A nanobody against the sulfurtransferase subunit TusB

The nanobody covers a mixed surface on TusB, a sulfurtransferase complex subunit from an unclassified Oleiphilus. The site takes in an acidic loop, neighbouring loops and strand edges, and a helical face where greasy and polar side chains lie together.

Target sequence: MSTLHSINLPPSSKSDWETLINGLNDTDDVILIEDACYATTDLSLVNRILERIPHIYTLESDTLSRGLEPPLNKQVILCNYEMFVQLSCEHTKVISWTR

Starting nanobody: QVQLQESGGGLVQAGGSLRLSCAASGTGSSRYVKGWYRQAPGKEREFVAAILPIGIAKYADSVKGRFTISRDNAKNTVYLQMNSLKPEDTAVYYCAVLRGFSPDADDALYWGQGTQVTVSS

Predicted starting complex, target first:
Amino acid sequence: MSTLHSINLPPSSKSDWETLINGLNDTDDVILIEDACYATTDLSLVNRILERIPHIYTLESDTLSRGLEPPLNKQVILCNYEMFVQLSCEHTKVISWTR
Amino acid sequence: QVQLQESGGGLVQAGGSLRLSCAASGTGSSRYVKGWYRQAPGKEREFVAAILPIGIAKYADSVKGRFTISRDNAKNTVYLQMNSLKPEDTAVYYCAVLRGFSPDADDALYWGQGTQVTVSS
């Protein structure tokens, strides 16, 4: 069993981010959408996730529309919407971290 | 610790085909991006193709339409099907486990030992 974690909450939503990270299994994936894309500039947060899984995905359209440069950490992968759909299909469930 | 073993290289005439294989051993590599690079004598190692764990591939412009990368996650193996080979494809081909999905060779975590591909005219 594996989970895709989709999160749209900014890094300032610390409680939700802590809950996501603490529940992360090494078979899971994480995709950052909307304001969660700001996490790509938070090296501490990125590194905590990368201790559990090899890659983090960030939705390209949401990243670029916020004026964020491509992630410096190469393990953070820019992901278009087609890739997002395929990620969702590759996991047994999807958890949405949203308000 | 990951070890990568390439196979399938050899001598082939222009227009021919080869299929390279790269078997990964050790723990932790099955969920990483993997790819192929090549190095001709006197040249820098250059990107050929990369593939996500979910199967989406990226190619260098010089090989698009001729080469196909694929992976079998159950066997922890990545393949490179090379069709319509040209003399300029002659190089040592290296398998790699990559940090990311970029063509930058500095992203490689682990390299294989390489397999020679020689395309004669």

The structures and effects described here come from a structural model, so they are plausible predictions that no experiment has checked. Residues are numbered sequentially along each chain, without an antibody numbering scheme.

At the start, the binder's CDR1 lies against target T27, D28, D29, P54 and H55. CDR2 meets the helical face at target M83, Q86, L87 and E90, and CDR3 reaches target H55, K74, Q75 and I77. Every mutation is in the binder, and each mutant is built from, and compared with, the best design so far.

The first mutant pairs R31→T in CDR1 with F101→W in CDR3, and it ranks far lower. Binder R31 normally forms a salt bridge with target D29, hydrogen bonds to the backbone of D28 and rests against T27 and P54, while binder F101 lies on target I77. The model cannot place the mutant reliably, so its contacts are unknown. Threonine is short and uncharged, a likely handicap here, but the bulkier tryptophan may also contribute.

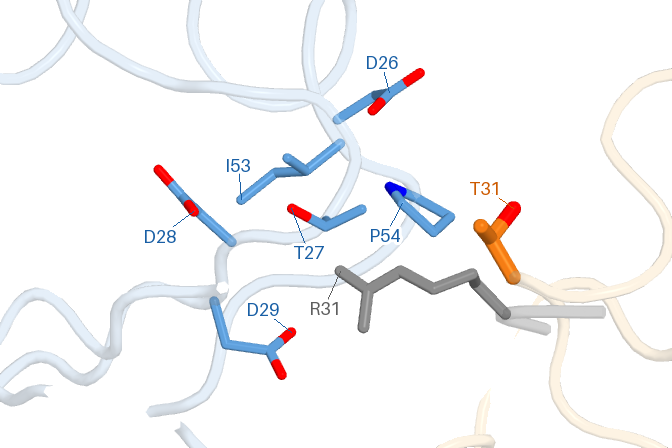
R31→T beside target T27, D28, D29 and P54, with the old side chain gray, the new one orange and target residues blue. In every panel, a dashed line is a polar contact in that particular model; a bond that most other predictions lack is treated as absent in the text.

With R31→K and Y32→R, the nanobody is expected to be a weaker binder. Lysine keeps the links to target D28, D29 and P54 but gives up T27. Binder R32 leans on target P54 as the tyrosine did, and the backbone of binder R99 loses its hydrogen bond to target H55. A positive charge at 31 seems to preserve the pose, though lysine may fit less fully than arginine, with its broad, flat tip.

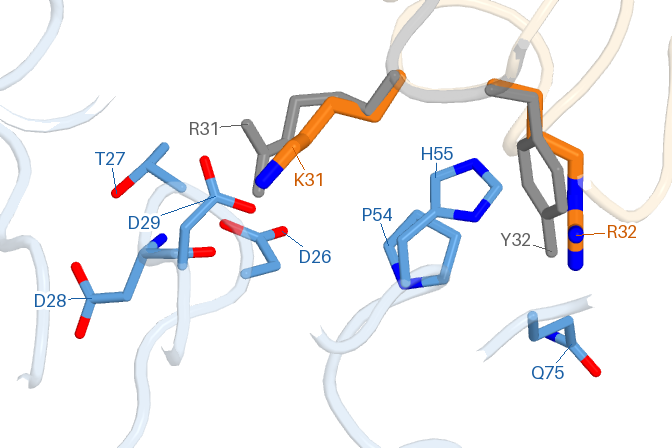
R31→K and Y32→R near target D28, D29, P54 and H55.

Combining Y32→W with the CDR3 mutations R99→G and F101→E is predicted to destabilize the complex. Tryptophan spreads from target P54 onto H55 and Q75. Glycine keeps the bond to target H55 and adds a backbone bond with Q75, but has no side chain to lay against K74 and Q75. Glutamate only grazes target I77, a poor partner for a charge. The lost packing may outweigh the gains.

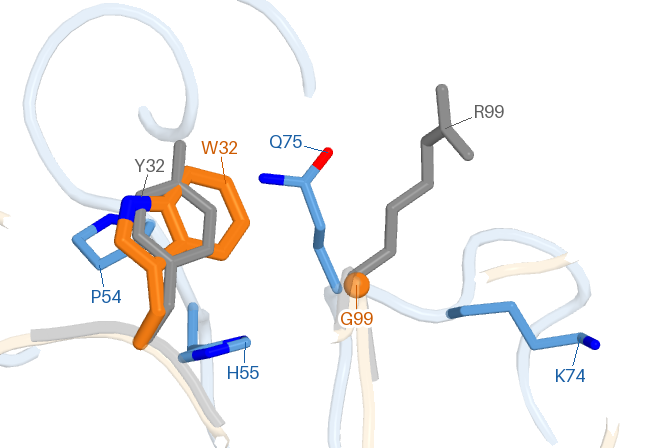
R99→G and Y32→W with target P54, H55, K74 and Q75.

A mutant carrying R31→E, Y32→F and R99→H ranks much lower. No dependable pose emerges to show what becomes of the old contacts with the acidic loop, P54, K74 and Q75 of the target. Glutamate would bring a negative charge up to target D29, so repulsion is a reasonable suspect among these changes.

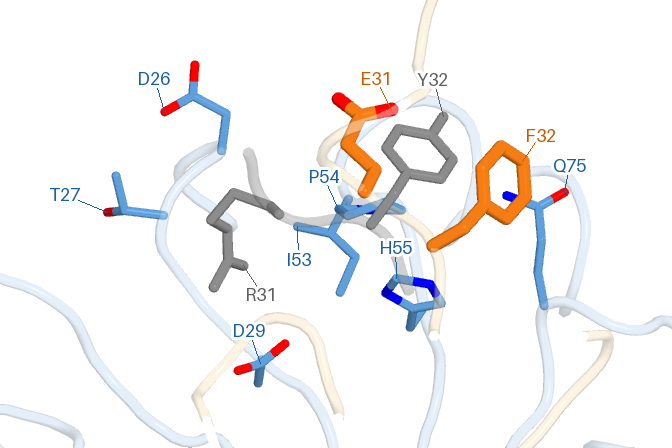
R31→E and Y32→F near target D26, D29, P54 and H55.

R31→E together with S102→Y and D107→A in CDR3 is expected to give a far weaker binder. Before the change, binder D107 rests on target K74 and S102 brushes it; afterwards the binding position is uncertain. The charge reversal at 31 is common to this mutant and the previous one, although removing an acid beside a lysine could hurt too.

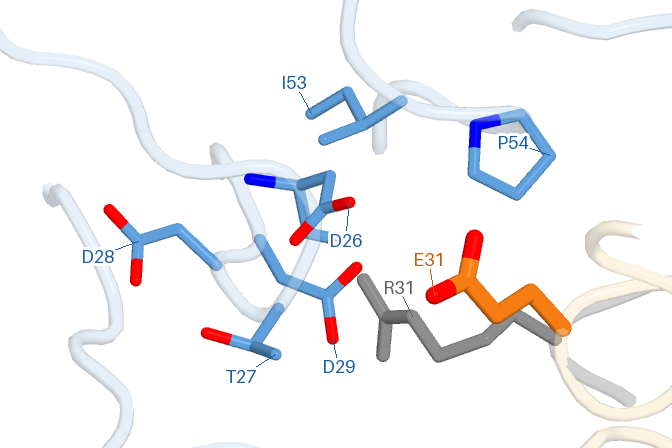
R31→E, with the mutant laid onto the earlier design's pose, beside target D26, T27, D28 and D29.

Y32→R with L98→I in CDR3 leaves the ranking about level. Arginine takes over the contact with target P54, and either side chain at 98 just skims target H55. Binder R31 slips off target P54, F101 leaves target I77, and R99 loses its bond to target H55. The contacts do not explain why these losses cost so little.

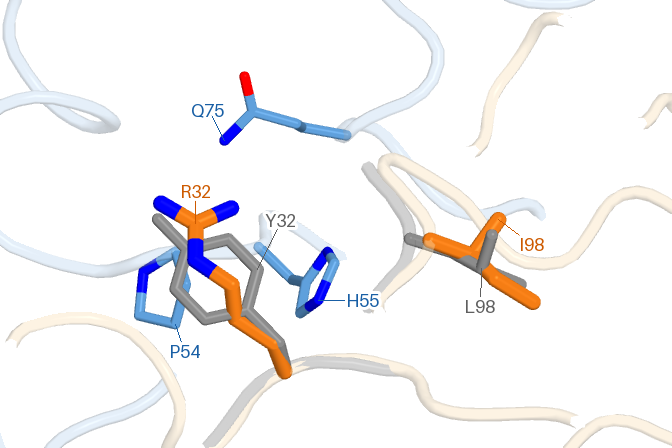
Y32→R and L98→I near target P54, H55 and Q75.

The pair R31→N and D107→Q is predicted to destabilize the complex greatly, and the model finds no convincing arrangement for it. Both amides can hydrogen bond, but asparagine cannot replace the salt bridge to target D29, and glutamine removes the negative charge next to target K74. Polarity alone may be insufficient at these sites.

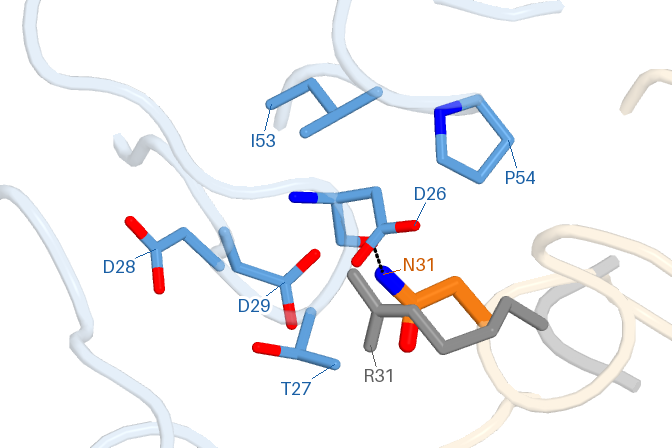
R31→N facing target D26, T27, D28 and D29.

Y32→R with I56→S in CDR2 ranks higher. Binder R32 again sits on target P54, and R99 again loses its bond to target H55. Serine trades isoleucine's packing on target M83 and Q86 for a hydrogen bond to Q86, while binder L52 gains contact with target I77. Since Y32→R brought no gain with other partners, the serine may be what helps, though it is never tested alone. This becomes the best design so far, and both mutations are carried forward.

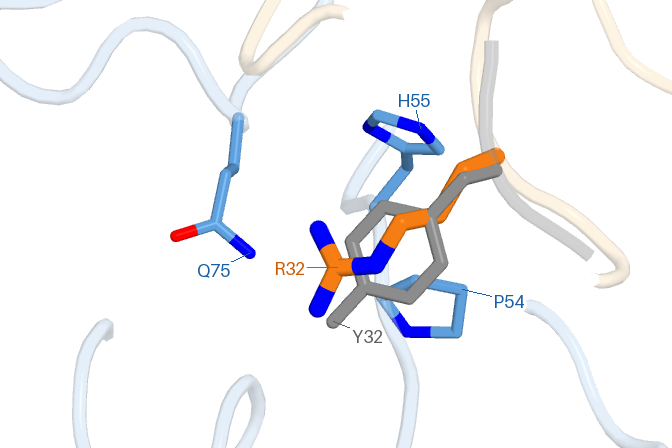
Y32→R next to target P54, H55 and Q75.

Next come R32→S and D107→Y, which together rank far lower. Serine loses target P54 and merely brushes H55. Tyrosine stays against target K74 and hydrogen bonds to its backbone. Binder F101 and S102 also engage that lysine as R99 lets go, and S56 reaches target M83. New contacts evidently do not guarantee a gain; uncovering P54 or losing the acid near K74 may matter more.

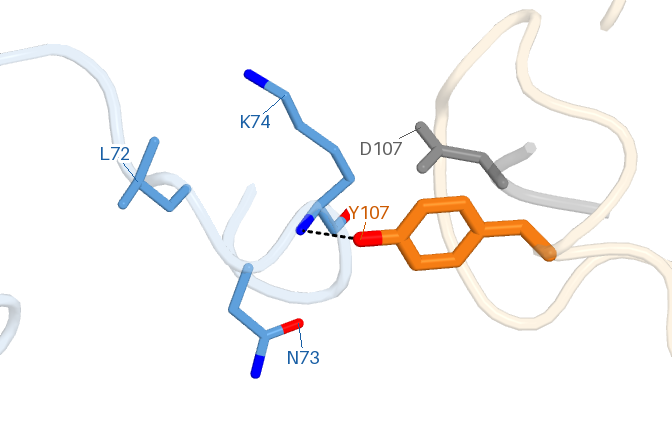
D107→Y beside target L72, N73 and K74.

The mutant with S29→V in CDR1, S56→F and F101→Y is expected to be a stronger binder. Position 29 has no lasting contact with the target before or after. Phenylalanine gives up the hydrogen bond to target Q86 and lies across E82, M83 and Q86, where a ring can cover methionine and the carbon stems of its polar neighbours. Tyrosine keeps the contact with target I77. Binder L52 also reaches target M83, and binder D104 forms a salt bridge with target K74. Wider coverage of the helix is a plausible cause, and all three mutations join the best design so far.

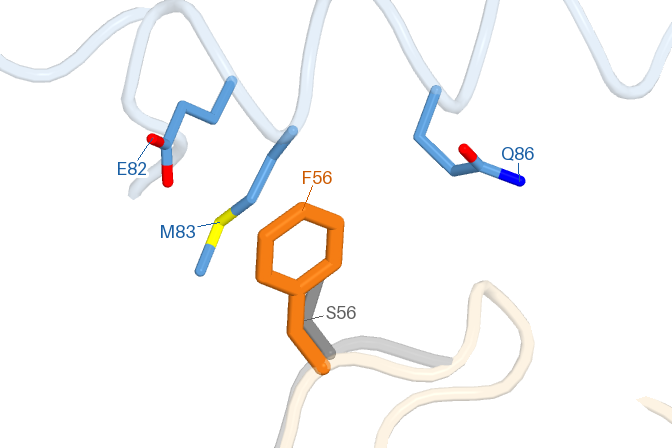
S56→F against target E82, M83 and Q86.

Introducing F56→I, R99→L and Y101→L is predicted to destabilize the complex severely. Isoleucine holds target M83 and Q86 but misses E82, and L101 hardly reaches target I77. L99 keeps the packing on target K74 and Q75 and restores the backbone bond to H55. Despite small gains elsewhere, binder V33 loses its backbone bond to target H55, and binder L52 and I54 leave target M83. Branched side chains may cover these patches less well than rings.

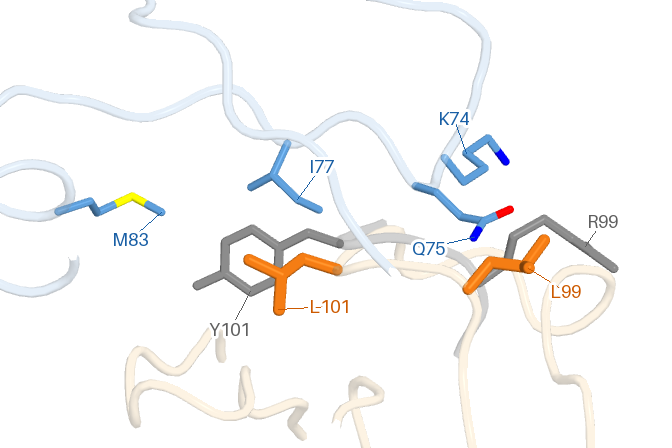
R99→L and Y101→L near target K74, Q75, I77 and M83.

Three CDR3 mutations, S102→T, A108→V and L109→D, leave predicted binding essentially unchanged. Position 102 loses a glancing contact with target K74, and the other two have no persistent contact in either form. That distance from the interface probably explains the tolerance, even of a new charge.

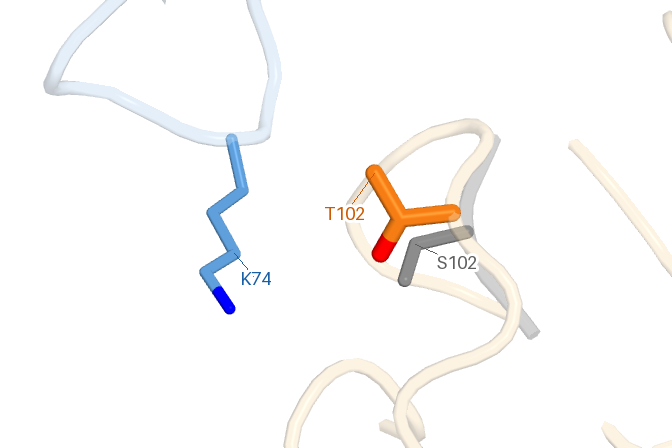
S102→T near target K74.

R31→W with V33→R in CDR1 ranks far lower. In the best design so far, binder R31 bonds to the backbone of target D26 as well as D28 and still pairs with D29, while V33 packs against and bonds to target H55. The mutant has no trustworthy pose. Tryptophan cannot supply the salt bridge, and arginine may be too long for valine's place.

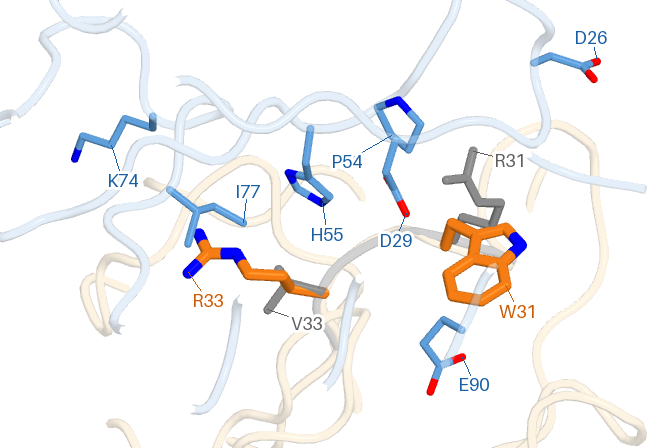
R31→W and V33→R, with the mutant laid onto the earlier design's pose, near target D26, D29, P54 and H55.

Making V33→P along with I54→V and F56→I in CDR2 yields what is expected to be a much weaker binder. Proline still touches target H55 but loses the hydrogen bond, as fits a residue without a backbone NH. Valine retains target L87 and E90 but falls short of M83, and isoleucine again misses target E82. Binder R32, L52 and D107 also lose links to target P54, M83 and K74, respectively. Smaller CDR2 side chains may leave the helix poorly covered.

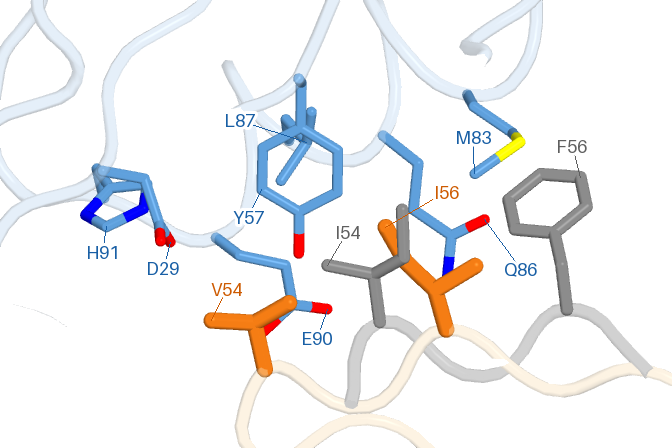
I54→V and F56→I facing target M83, Q86, L87 and E90.

The combination R31→Y, R32→V and I54→H is predicted to be strongly destabilizing, with no reliable placement on the target. It removes the charge facing target D29, shortens the side chain on P54, and puts a polar ring where isoleucine met M83, L87 and E90. Any of these could be responsible.

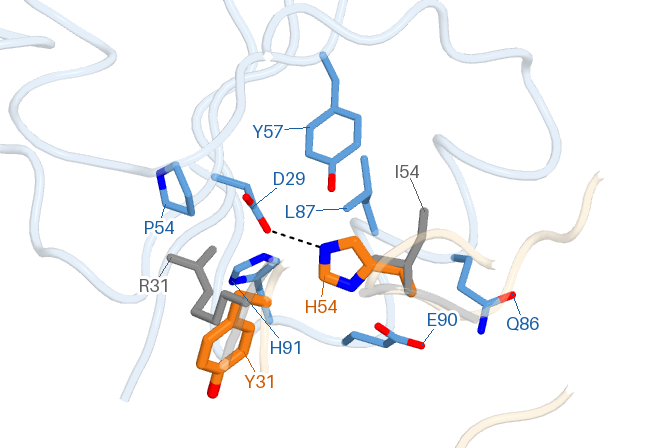
R31→Y and I54→H with target D29, P54, L87 and E90.

S30→N and K34→L in CDR1, together with A108→V, rank higher. None of these positions touches the target consistently, before or after. Elsewhere, binder P53 settles on target H55 as V33 loses both its packing and its bond there, and binder L52 leaves target M83. Binder Y101 gains a backbone-to-backbone hydrogen bond with target K74, and S102 packs against that lysine. The effect is presumably indirect, perhaps through loop shape. All three mutations are kept.

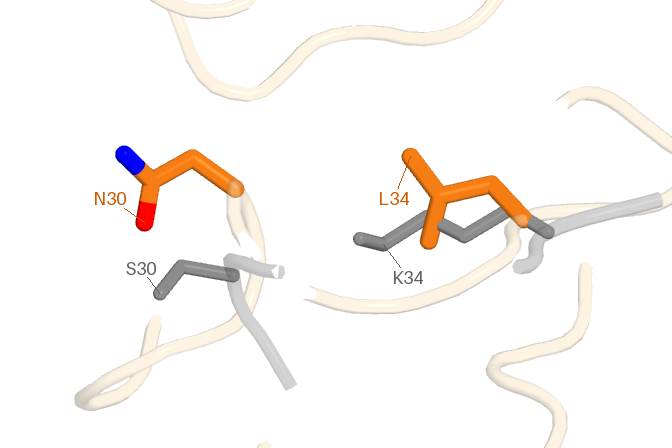
S30→N and K34→L, with no target residue close enough to be drawn.

This mutant is the best design overall. It differs from the start by S29→V, S30→N, Y32→R, K34→L, I56→F, F101→Y and A108→V, ranks far higher, and has a confidently predicted interface.

Final nanobody: QVQLQESGGGLVQAGGSLRLSCAASGTGVNRRVLGWYRQAPGKEREFVAAILPIGFAKYADSVKGRFTISRDNAKNTVYLQMNSLKPEDTAVYYCAVLRGYSPDADDVLYWGQGTQVTVSS

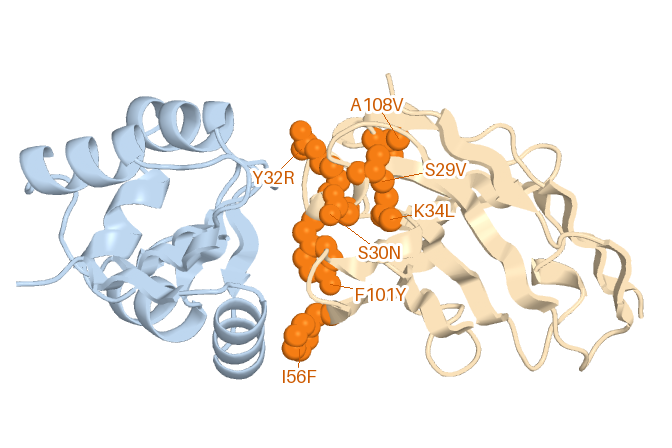
The whole final complex, with the target pale blue, the binder pale orange and side chains that differ from the start as orange spheres.

Because mutations come in groups, lessons about single positions are inferences. Most consistently, the predictions favor arginine at binder position 31, pairing with target D29 and bonding to the backbone of D26 and D28. Every mutant that replaces it ranks lower, and only the one with lysine keeps a credible pose. Beside it, they favor a large side chain at 32, such as arginine, to cover target P54.

On the target's helical face, the predictions favor isoleucine at binder position 54 against M83, L87 and E90, and phenylalanine at 56 across E82, M83 and Q86, though a hydrogen-bonding serine is also accommodated at 56. In CDR3 they favor an aromatic ring at 101 on target I77, with R99 against target Q75 and the loop close to target K74. They argue against neutral or acidic residues at 31, short side chains at 32, a smaller or polar residue at 54, and leucine or glutamate at 101. Mutants that replace binder D107 or V33 also fare poorly, though always alongside other suspect changes, so the cautious choice is to keep both.